Engineer: What surface does the binder cover on our target, a redoxin superfamily protein from Campylobacter?

Analyst: It covers a glycine-rich loop with a methionine in it, a neighbouring strand carrying lysine, glutamine and leucine, and the loop after that strand. These structures and binding effects are all computed, not measured, and may be mistaken.

Engineer: The target sequence is MKNLIFSLIFAFILIGCGNGSRHHMTLNDKNGFDTTYDTAKKELKIIGWDKPYMLFFFSTMCGACKSQVPIINELIKEYDGKIKIYGVMGDTTGYDGDIFTLKEKGISFMSTSAPKSVSYLSSVVGGVMGTPVTYIFDKNGKKIKQFLGLYPKSAFENELKLLLD

The starting minibinder is DYYDYFRDYFFEFADTPEELRFRRDLFEAFMRVYRRYLREHGGRLDPRSFFRALRRAPEVAPFLDFFGPFPGSLPPQ

The predicted pose of the binder on its target:
């Protein structure tokens, strides 16, 4: 049987499966999400989502992050169905404590605080030196923008307008 | 030495003159703390203790309204 195509397809499937990771969200979505990361292309894909998305790295003890949260909430409403925004919380106190703290801080968007997921996502984006940091990924999972620190809503809208059009 | 990594991290996405100025000022402050840390620790960097030192450094204080230190992660050297 001379099916090089079958062998190549099988090899691609195995490579993709080897890069997957499961992230369990601690607030607002118990189902979690799965990712794959292609180290050669530096592309982080969300399984089942083929549109642009954002990772918002924050801590609950960060004043600049407190200022950024309302802007993230507005973007989630404005771009519903067009992008997804995932929170990555770096200062877990355990699942129940994290749920309480996020509600107290007015953070209702999908987030993960699980140490393995935070460590994985931090490593994939090239490290996190401080917060807030927001990354925009295109539909292929390529990192195309880093917002280092606190930014106004219009800065996000300018980037998303170019990306979605 | 993490110099090239930090330079790339702070400048890869500096798209406007305002972003460039902010990132340059932050990078200079960050690097003053980094070099002082290395001098005090025999040229070795422990990420957890370095980011703890960074949070307390007076060089970083002007940036705290916009950017706060995180319990950081660094790529392996």
């Amino acid at each position: 049987m001379k099916n090089l195509i079958f062998s190549l397809i099988f090899a691609f499937i195995l490579i993709g499966c080897g890069n997957g990771s499961r992230h369990h969200m601690t607030l607002n979505d118990k189902n979690g999400f799965d990712t794959t990361y292609d180290t050669a292309k530096k592309e982080l894909k969300i399984i089942g989502w083929d549109k642009p998305y954002m990772l918002f790295f924050f801590s609950t003890m960060c004043g600049a992050c407190k200022s950024q949260v309302p802007i993230i909430n507005e973007l989630i409403k404005e771009y519903d169905g067009k992008i997804k925004i995932y929170g990555v919380m770096g200062d877990t106190t355990g699942y129940d404590g994290d749920i309480f703290t996020l509600k107290e801080k007015g953070i209702s968007f999908m987030s993960t605080s699980a140490p393995k997921s935070v460590s994985y996502l931090s490593s994939v984006v090239g490290g996190v030196m401080g917060t807030p940091v927001t990354y925009i990924f295109d539909k292929n999972g390529k990192k195309i923008k880093q917002f280092l620190g606190l930014y106004p809503k219009s800065a996000f809208e300018n980037e998303l307008k170019l990306l979605l059009d | 030495d993490y110099y090239d990594y930090f330079r790339d991290y702070f400048f890869e996405f500096a798209d406007t003159p305002e972003e460039l100025r902010f990132r340059r000022d932050l990078f200079e402050a960050f690097m003053r703390v980094y070099r002082r840390y290395l001098r005090e620790h025999g040229g070795r960097l422990d990420p957890r203790s370095f980011f703890r030192a960074l949070r307390r450094a007076p060089e970083v204080a002007p940036f705290l309204d916009f950017f706060g230190p995180f319990p950081g992660s660094l790529p392996p050297q």

Each variant is compared with the parent, the best design so far. Binder loop residue F70 rests on target G90, V128, G130 and T131. Does F70I impair binding?

Analyst: No, predicted binding improves, so this becomes the parent. I70 touches the same residues. Binder F10 gains target M129 and binder D65 reaches target C62 and G63, while binder F67 leaves M129 and G68 loses its backbone hydrogen bond to target T131. The smaller hydrophobe may let the loop settle differently.

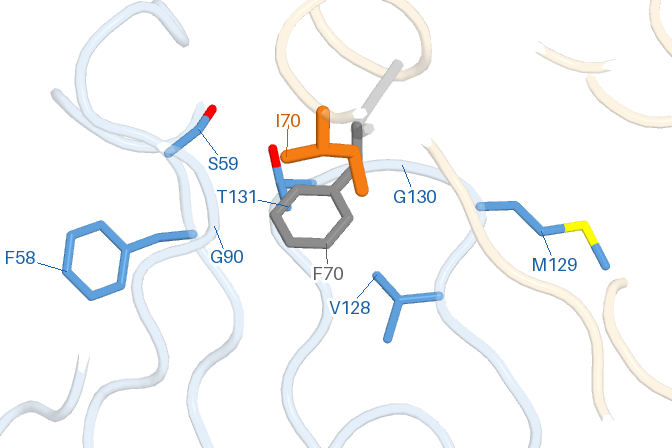
F70I beside target G90 and V128 to T131, with the old side chain gray, the new one orange and target residues blue. Only one of the repeated predictions is pictured each time, with dashes for its possible hydrogen bonds; some don't hold up in repeat predictions, and the text doesn't count them.

Engineer: In that binder loop, F67 grazes target M129 and G130, and L74 grazes M129. Will the target be bound less tightly after F67M/L74S?

Analyst: Yes, far less tightly in the prediction. The pose shifts, M67 meets target G130 and the T131 backbone, and S74 has no lasting contact. Binder D65 loses target C62 and G63. Removing a ring and a leucine may undermine the loop's hydrophobic support, but neither substitution can be blamed alone.

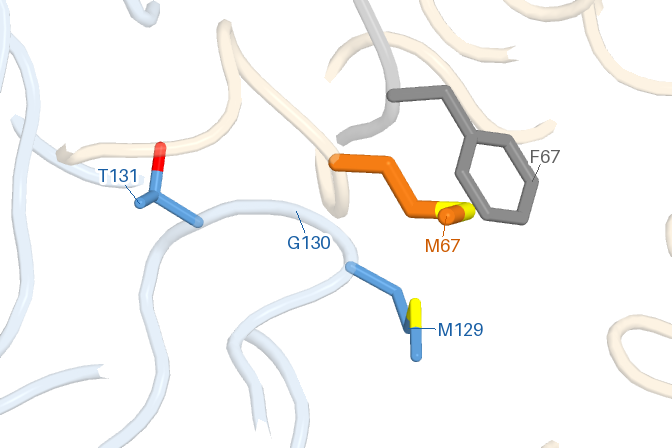
F67M near target M129, G130 and T131.

Engineer: Y9, in the binder's first helix, lies against target M129 and L148. Would Y9S compromise the hold?

Analyst: Yes, the modelled hold weakens. S9 only brushes target G126, G127, M129 and Q146, and a new salt bridge from binder E12 to target K143 does not compensate. Serine is probably too short and polar to cover those hydrophobic side chains.

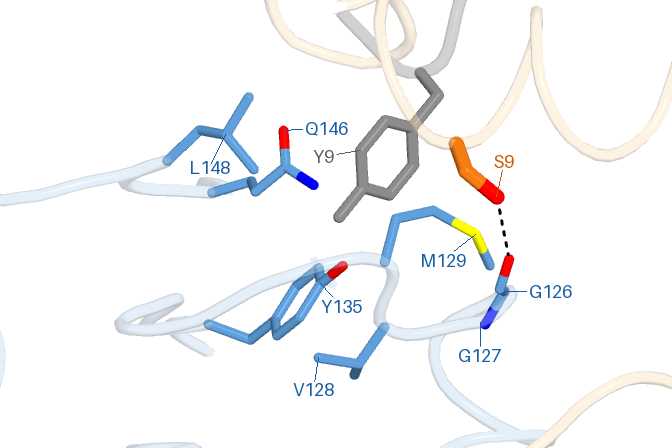
Y9S with target G126 to M129, Q146 and L148.

Engineer: Binder loop residue D15 forms a salt bridge with target K145 but sits near the like-charged target E159. Does D15Y make the binder stick better?

Analyst: No, predicted binding is worse. Y15 lies against K145 without pairing with its charge, and binder E19 loses its hydrogen bond to target Y151. The salt bridge seems worth more than relief from the nearby repulsion.

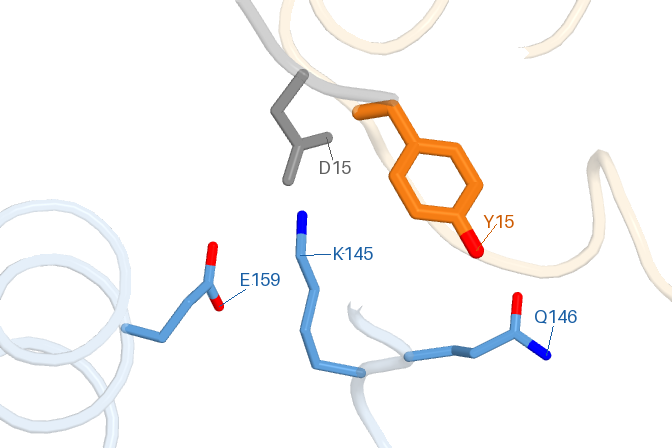
D15Y near target K145, Q146 and E159.

Engineer: In the parent, binder loop residue F66 contacts target G130, T131, V133 and L148, with a backbone hydrogen bond to T131. Does F66R impair binding?

Analyst: No, computed binding improves, and F66R joins F70I in the parent. R66 lies along target G149 and L150, hydrogen bonding to the L150 backbone and to Y151. Binder F67 now covers target G130, L148 and G149, while D65 leaves target C62 and G63. A polar residue at 66 may resolve competition between adjacent rings for one patch.

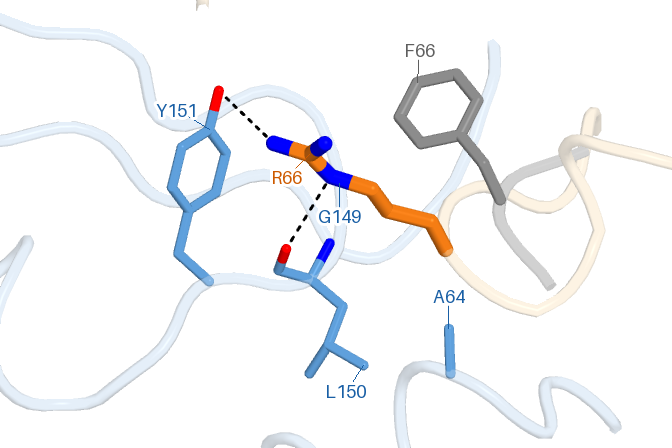
F66R near target A64, G149, L150 and Y151, with the old binder laid onto the new pose.

Engineer: Binder loop residue E12 has a salt bridge to target K143, and binder D65 now only skims target A64 and L150. Will the target be bound less tightly after E12A/D65E?

Analyst: No, about equally tightly by prediction, so the parent stays. A12 gives up the bridge and just brushes target Q146, while E65 skims the same residues as before. Both positions look peripheral, although opposing effects could cancel.

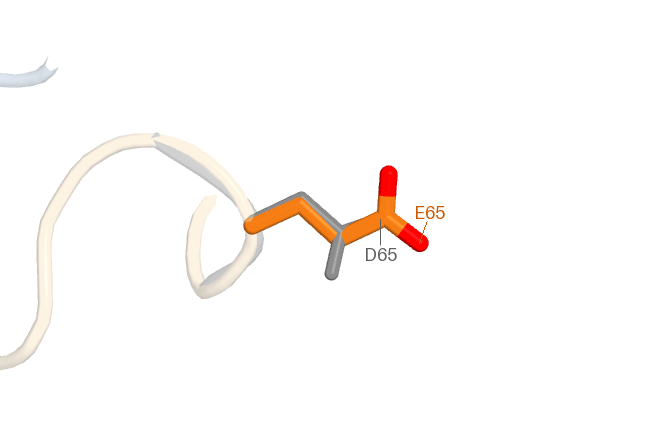
D65E, with no target residue close enough to be drawn.

Engineer: Would D65I, at that light contact with target A64 and L150, compromise the hold?

Analyst: Unlikely; the predicted hold stays about the same. I65 is no more engaged, though binder R66 settles against target Y151 and L74 against target M129. There seems to be little here for a hydrophobe to bury against.

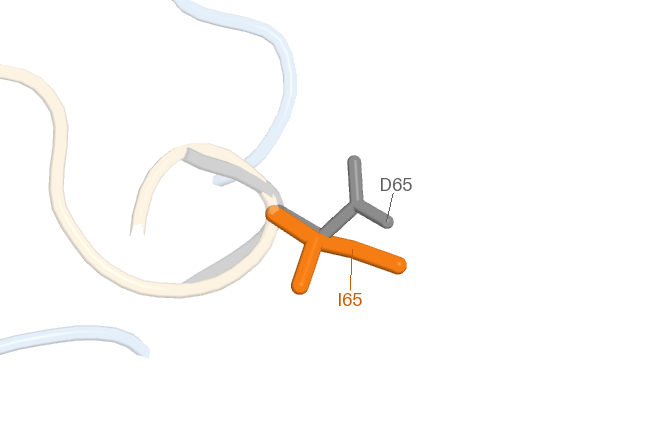
D65I, with no target residue within drawing range.

Engineer: R23, in the binder's second helix, hydrogen bonds to the side chain and backbone of target Q146 and touches L148. Does R23A make the binder stick better?

Analyst: No, modelled binding stays roughly where it was, even though A23 makes no stable target contact. The arginine's hydrogen bonds may barely repay the cost of shedding water and immobilizing a long side chain.

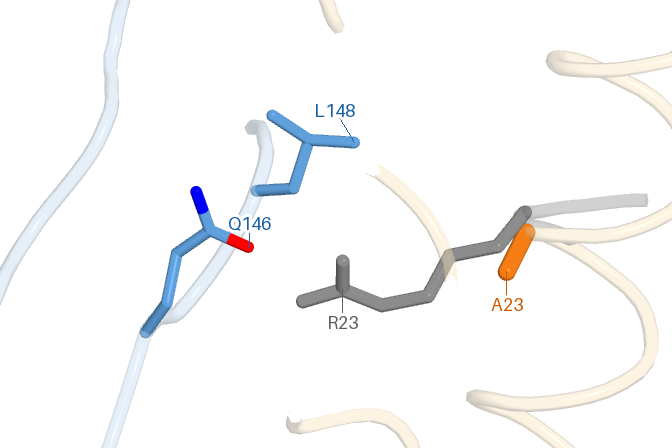
R23A opposite target Q146 and L148.

Engineer: Binder F67 now sits on target G130, L148 and G149. Does F67D impair binding?

Analyst: Yes, predicted binding is severely impaired. The pose moves, leaving D67 only grazing target S59, M61 and T131, and binder R66 loses target G149 and the L150 backbone. A carboxylate is probably too costly to bury on the nonpolar patch that the ring covered.

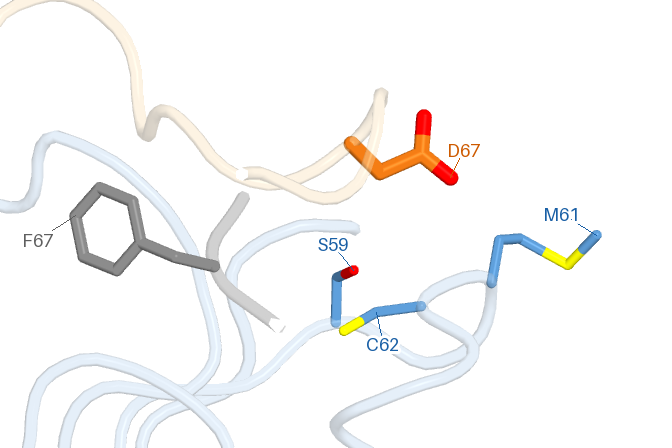
F67D near target S59, M61 and C62, with the old binder laid onto the new pose.

Engineer: Will the target be bound less tightly after E12N, which changes the binder's salt-bridge partner for target K143?

Analyst: No, it is expected to be bound about as tightly. N12 has no persistent contact, and binder R66 loses target G149 and its hydrogen bond to Y151. The bridge appears dispensable, perhaps because water competes for it.

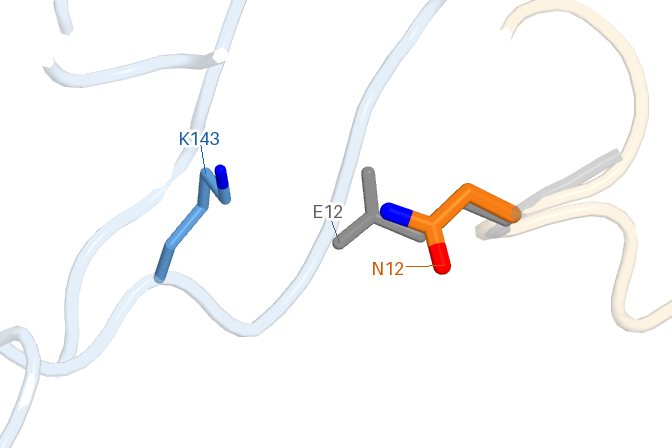
E12N near target K143.

Engineer: Would E12I, putting a hydrophobe in place of that same partner for target K143, compromise the hold?

Analyst: Unlikely; the computed hold is much the same. I12 only brushes target Q146, and binder R66 again loses its hydrogen bond to target Y151. Isoleucine apparently finds no pocket to fill.

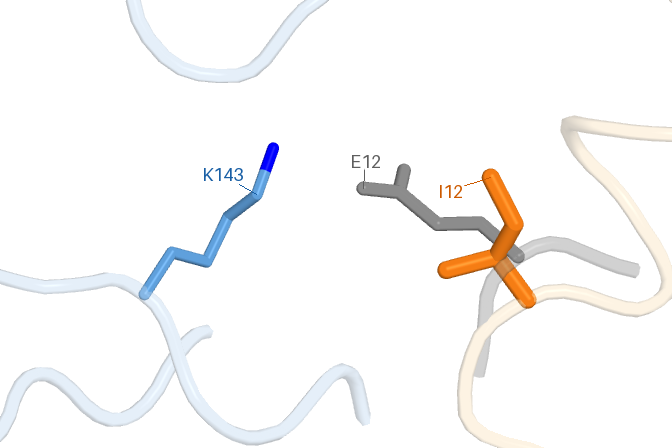
E12I near target K143.

Engineer: E12R reverses the charge facing target K143. Does that make the binder stick better?

Analyst: No, predicted binding is essentially unchanged. R12 reaches the backbone of target V125 and G126 instead, hydrogen bonding there and resting on G126. Such indifference to size and charge suggests an exposed rim position.

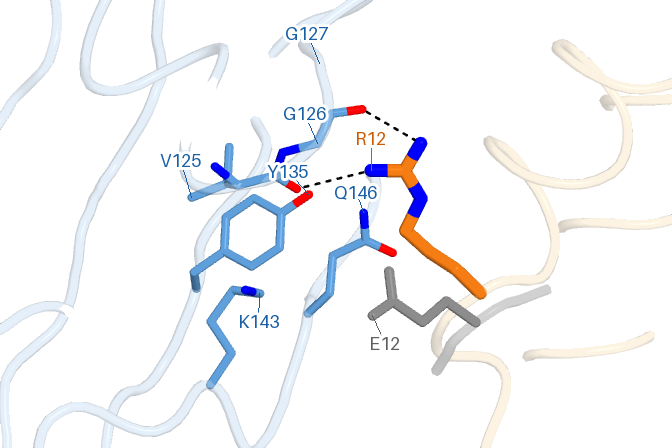
R12 and the E12 it replaces, with target V125 to G127, K143 and Q146.

Engineer: Binder R23 engages target Q146 and L148, while binder loop residue P71 scarcely meets target V128. Does R23W/P71F impair binding?

Analyst: Yes, the prediction is far worse, and the binder cannot be placed reliably, so there are no new contacts to interpret. Tryptophan might crowd the target's strand, or losing proline might reshape the binder's loop, but their effects cannot be separated.

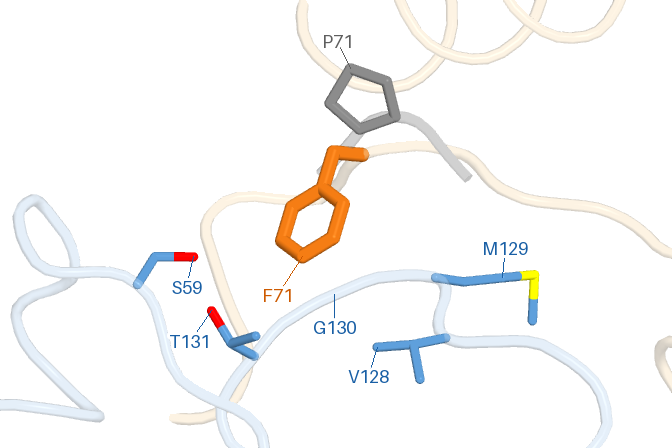
P71F near target S59 and V128 to T131.

Engineer: Will the target be bound less tightly after F67Y, at the ring covering target G130, L148 and G149?

Analyst: No, about equally tightly in the model, and the parent keeps F67. Y67 preserves those contacts and adds a hydrogen bond to the G130 backbone. Set against aspartate, this suggests that the ring matters, while the hydroxyl is merely tolerated.

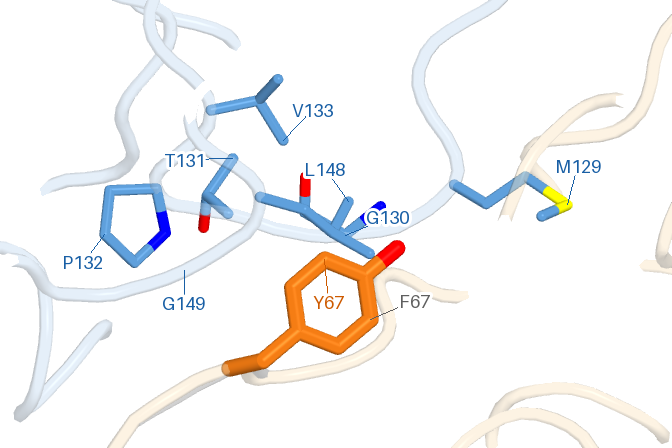
F67Y among target M129 to V133, L148 and G149.

Engineer: Would R23D, replacing the binder arginine on target Q146 and L148, compromise the hold?

Analyst: Yes, the predicted hold loosens. D23 barely reaches target L148 and Y151, and binder R66 loses target G149 and its hydrogen bond to Y151. Since alanine is tolerated, losing arginine is an unlikely explanation. An acid may be unfavorable beside target L148 or binder E19.

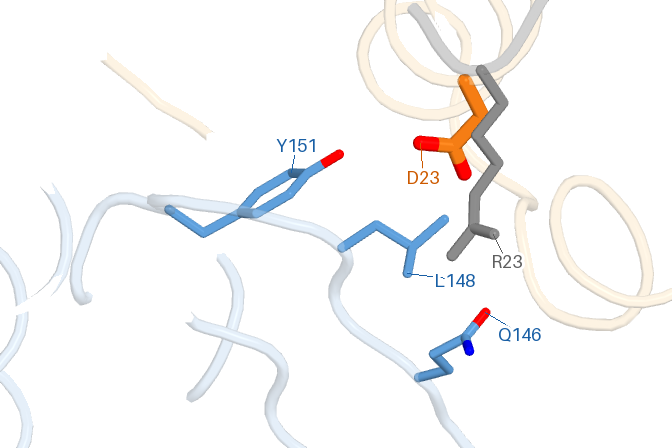
R23D near target Q146, L148 and Y151.

Engineer: Binder R66 lies along target G149 and L150, hydrogen bonding to L150 and Y151. Binder I70 now touches target G130 and has a backbone hydrogen bond with M129. Does R66N/I70F make the binder stick better?

Analyst: Yes, predicted binding improves, making this the parent. N66 keeps only the backbone hydrogen bond with L150. F70 retains the M129 bond and spreads across target S59, G90, D91 and G130, while binder L74 meets M129. The ring may fit better in this loop arrangement, but neither substitution is isolated against the parent.

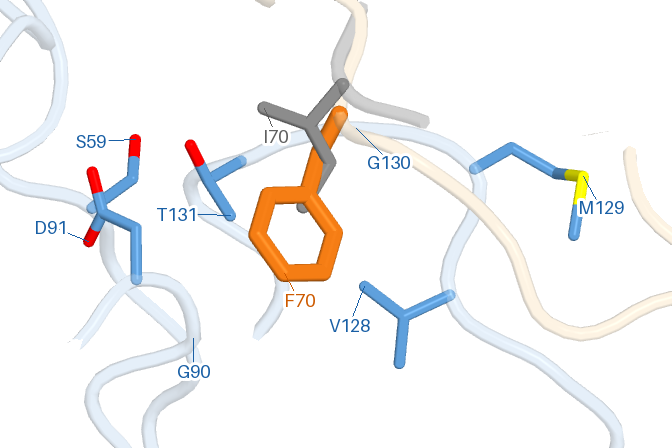
I70F among target S59, G90, D91 and V128 to T131.

Engineer: Which design is best overall?

Analyst: That one, with the sequence DYYDYFRDYFFEFADTPEELRFRRDLFEAFMRVYRRYLREHGGRLDPRSFFRALRRAPEVAPFLDNFGPFPGSLPPQ

Its interface is predicted with confidence, and its computed binding is far better than the start's. Because position 70 is phenylalanine again, the only net substitution is F66N. Both F66 in the start and N66 bond to the target's L150 backbone, so that contact does not explain the gain. Asparagine may simply leave the hydrophobic patch to binder F67.

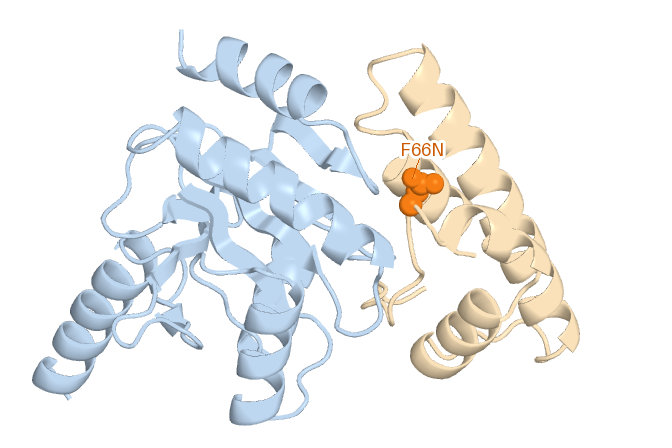
The final complex, with the target pale blue, the binder pale orange and the side chain at the F66N substitution as orange spheres.

Engineer: What does this target want from a binder?

Analyst: The predictions favor aromatic cover around target M129, G130 and L148, with tyrosine at binder position 9 and phenylalanine or tyrosine at 67. They favor aspartate at 15 facing target K145, a polar residue such as asparagine at 66, and a hydrophobe at 70, where the better choice seems to depend on position 66. The binder's loop also makes backbone hydrogen bonds to target M129, T131 and L150. Binder Y5, F10, F13, E19 and F51 line the interface but are never varied, so their requirements remain open.

Binder positions 12 and 65 look permissive, and 23 accepts alanine. The predictions argue against serine at 9, tyrosine at 15, aspartate at 23 or 67, and the combinations F67M/L74S and R23W/P71F.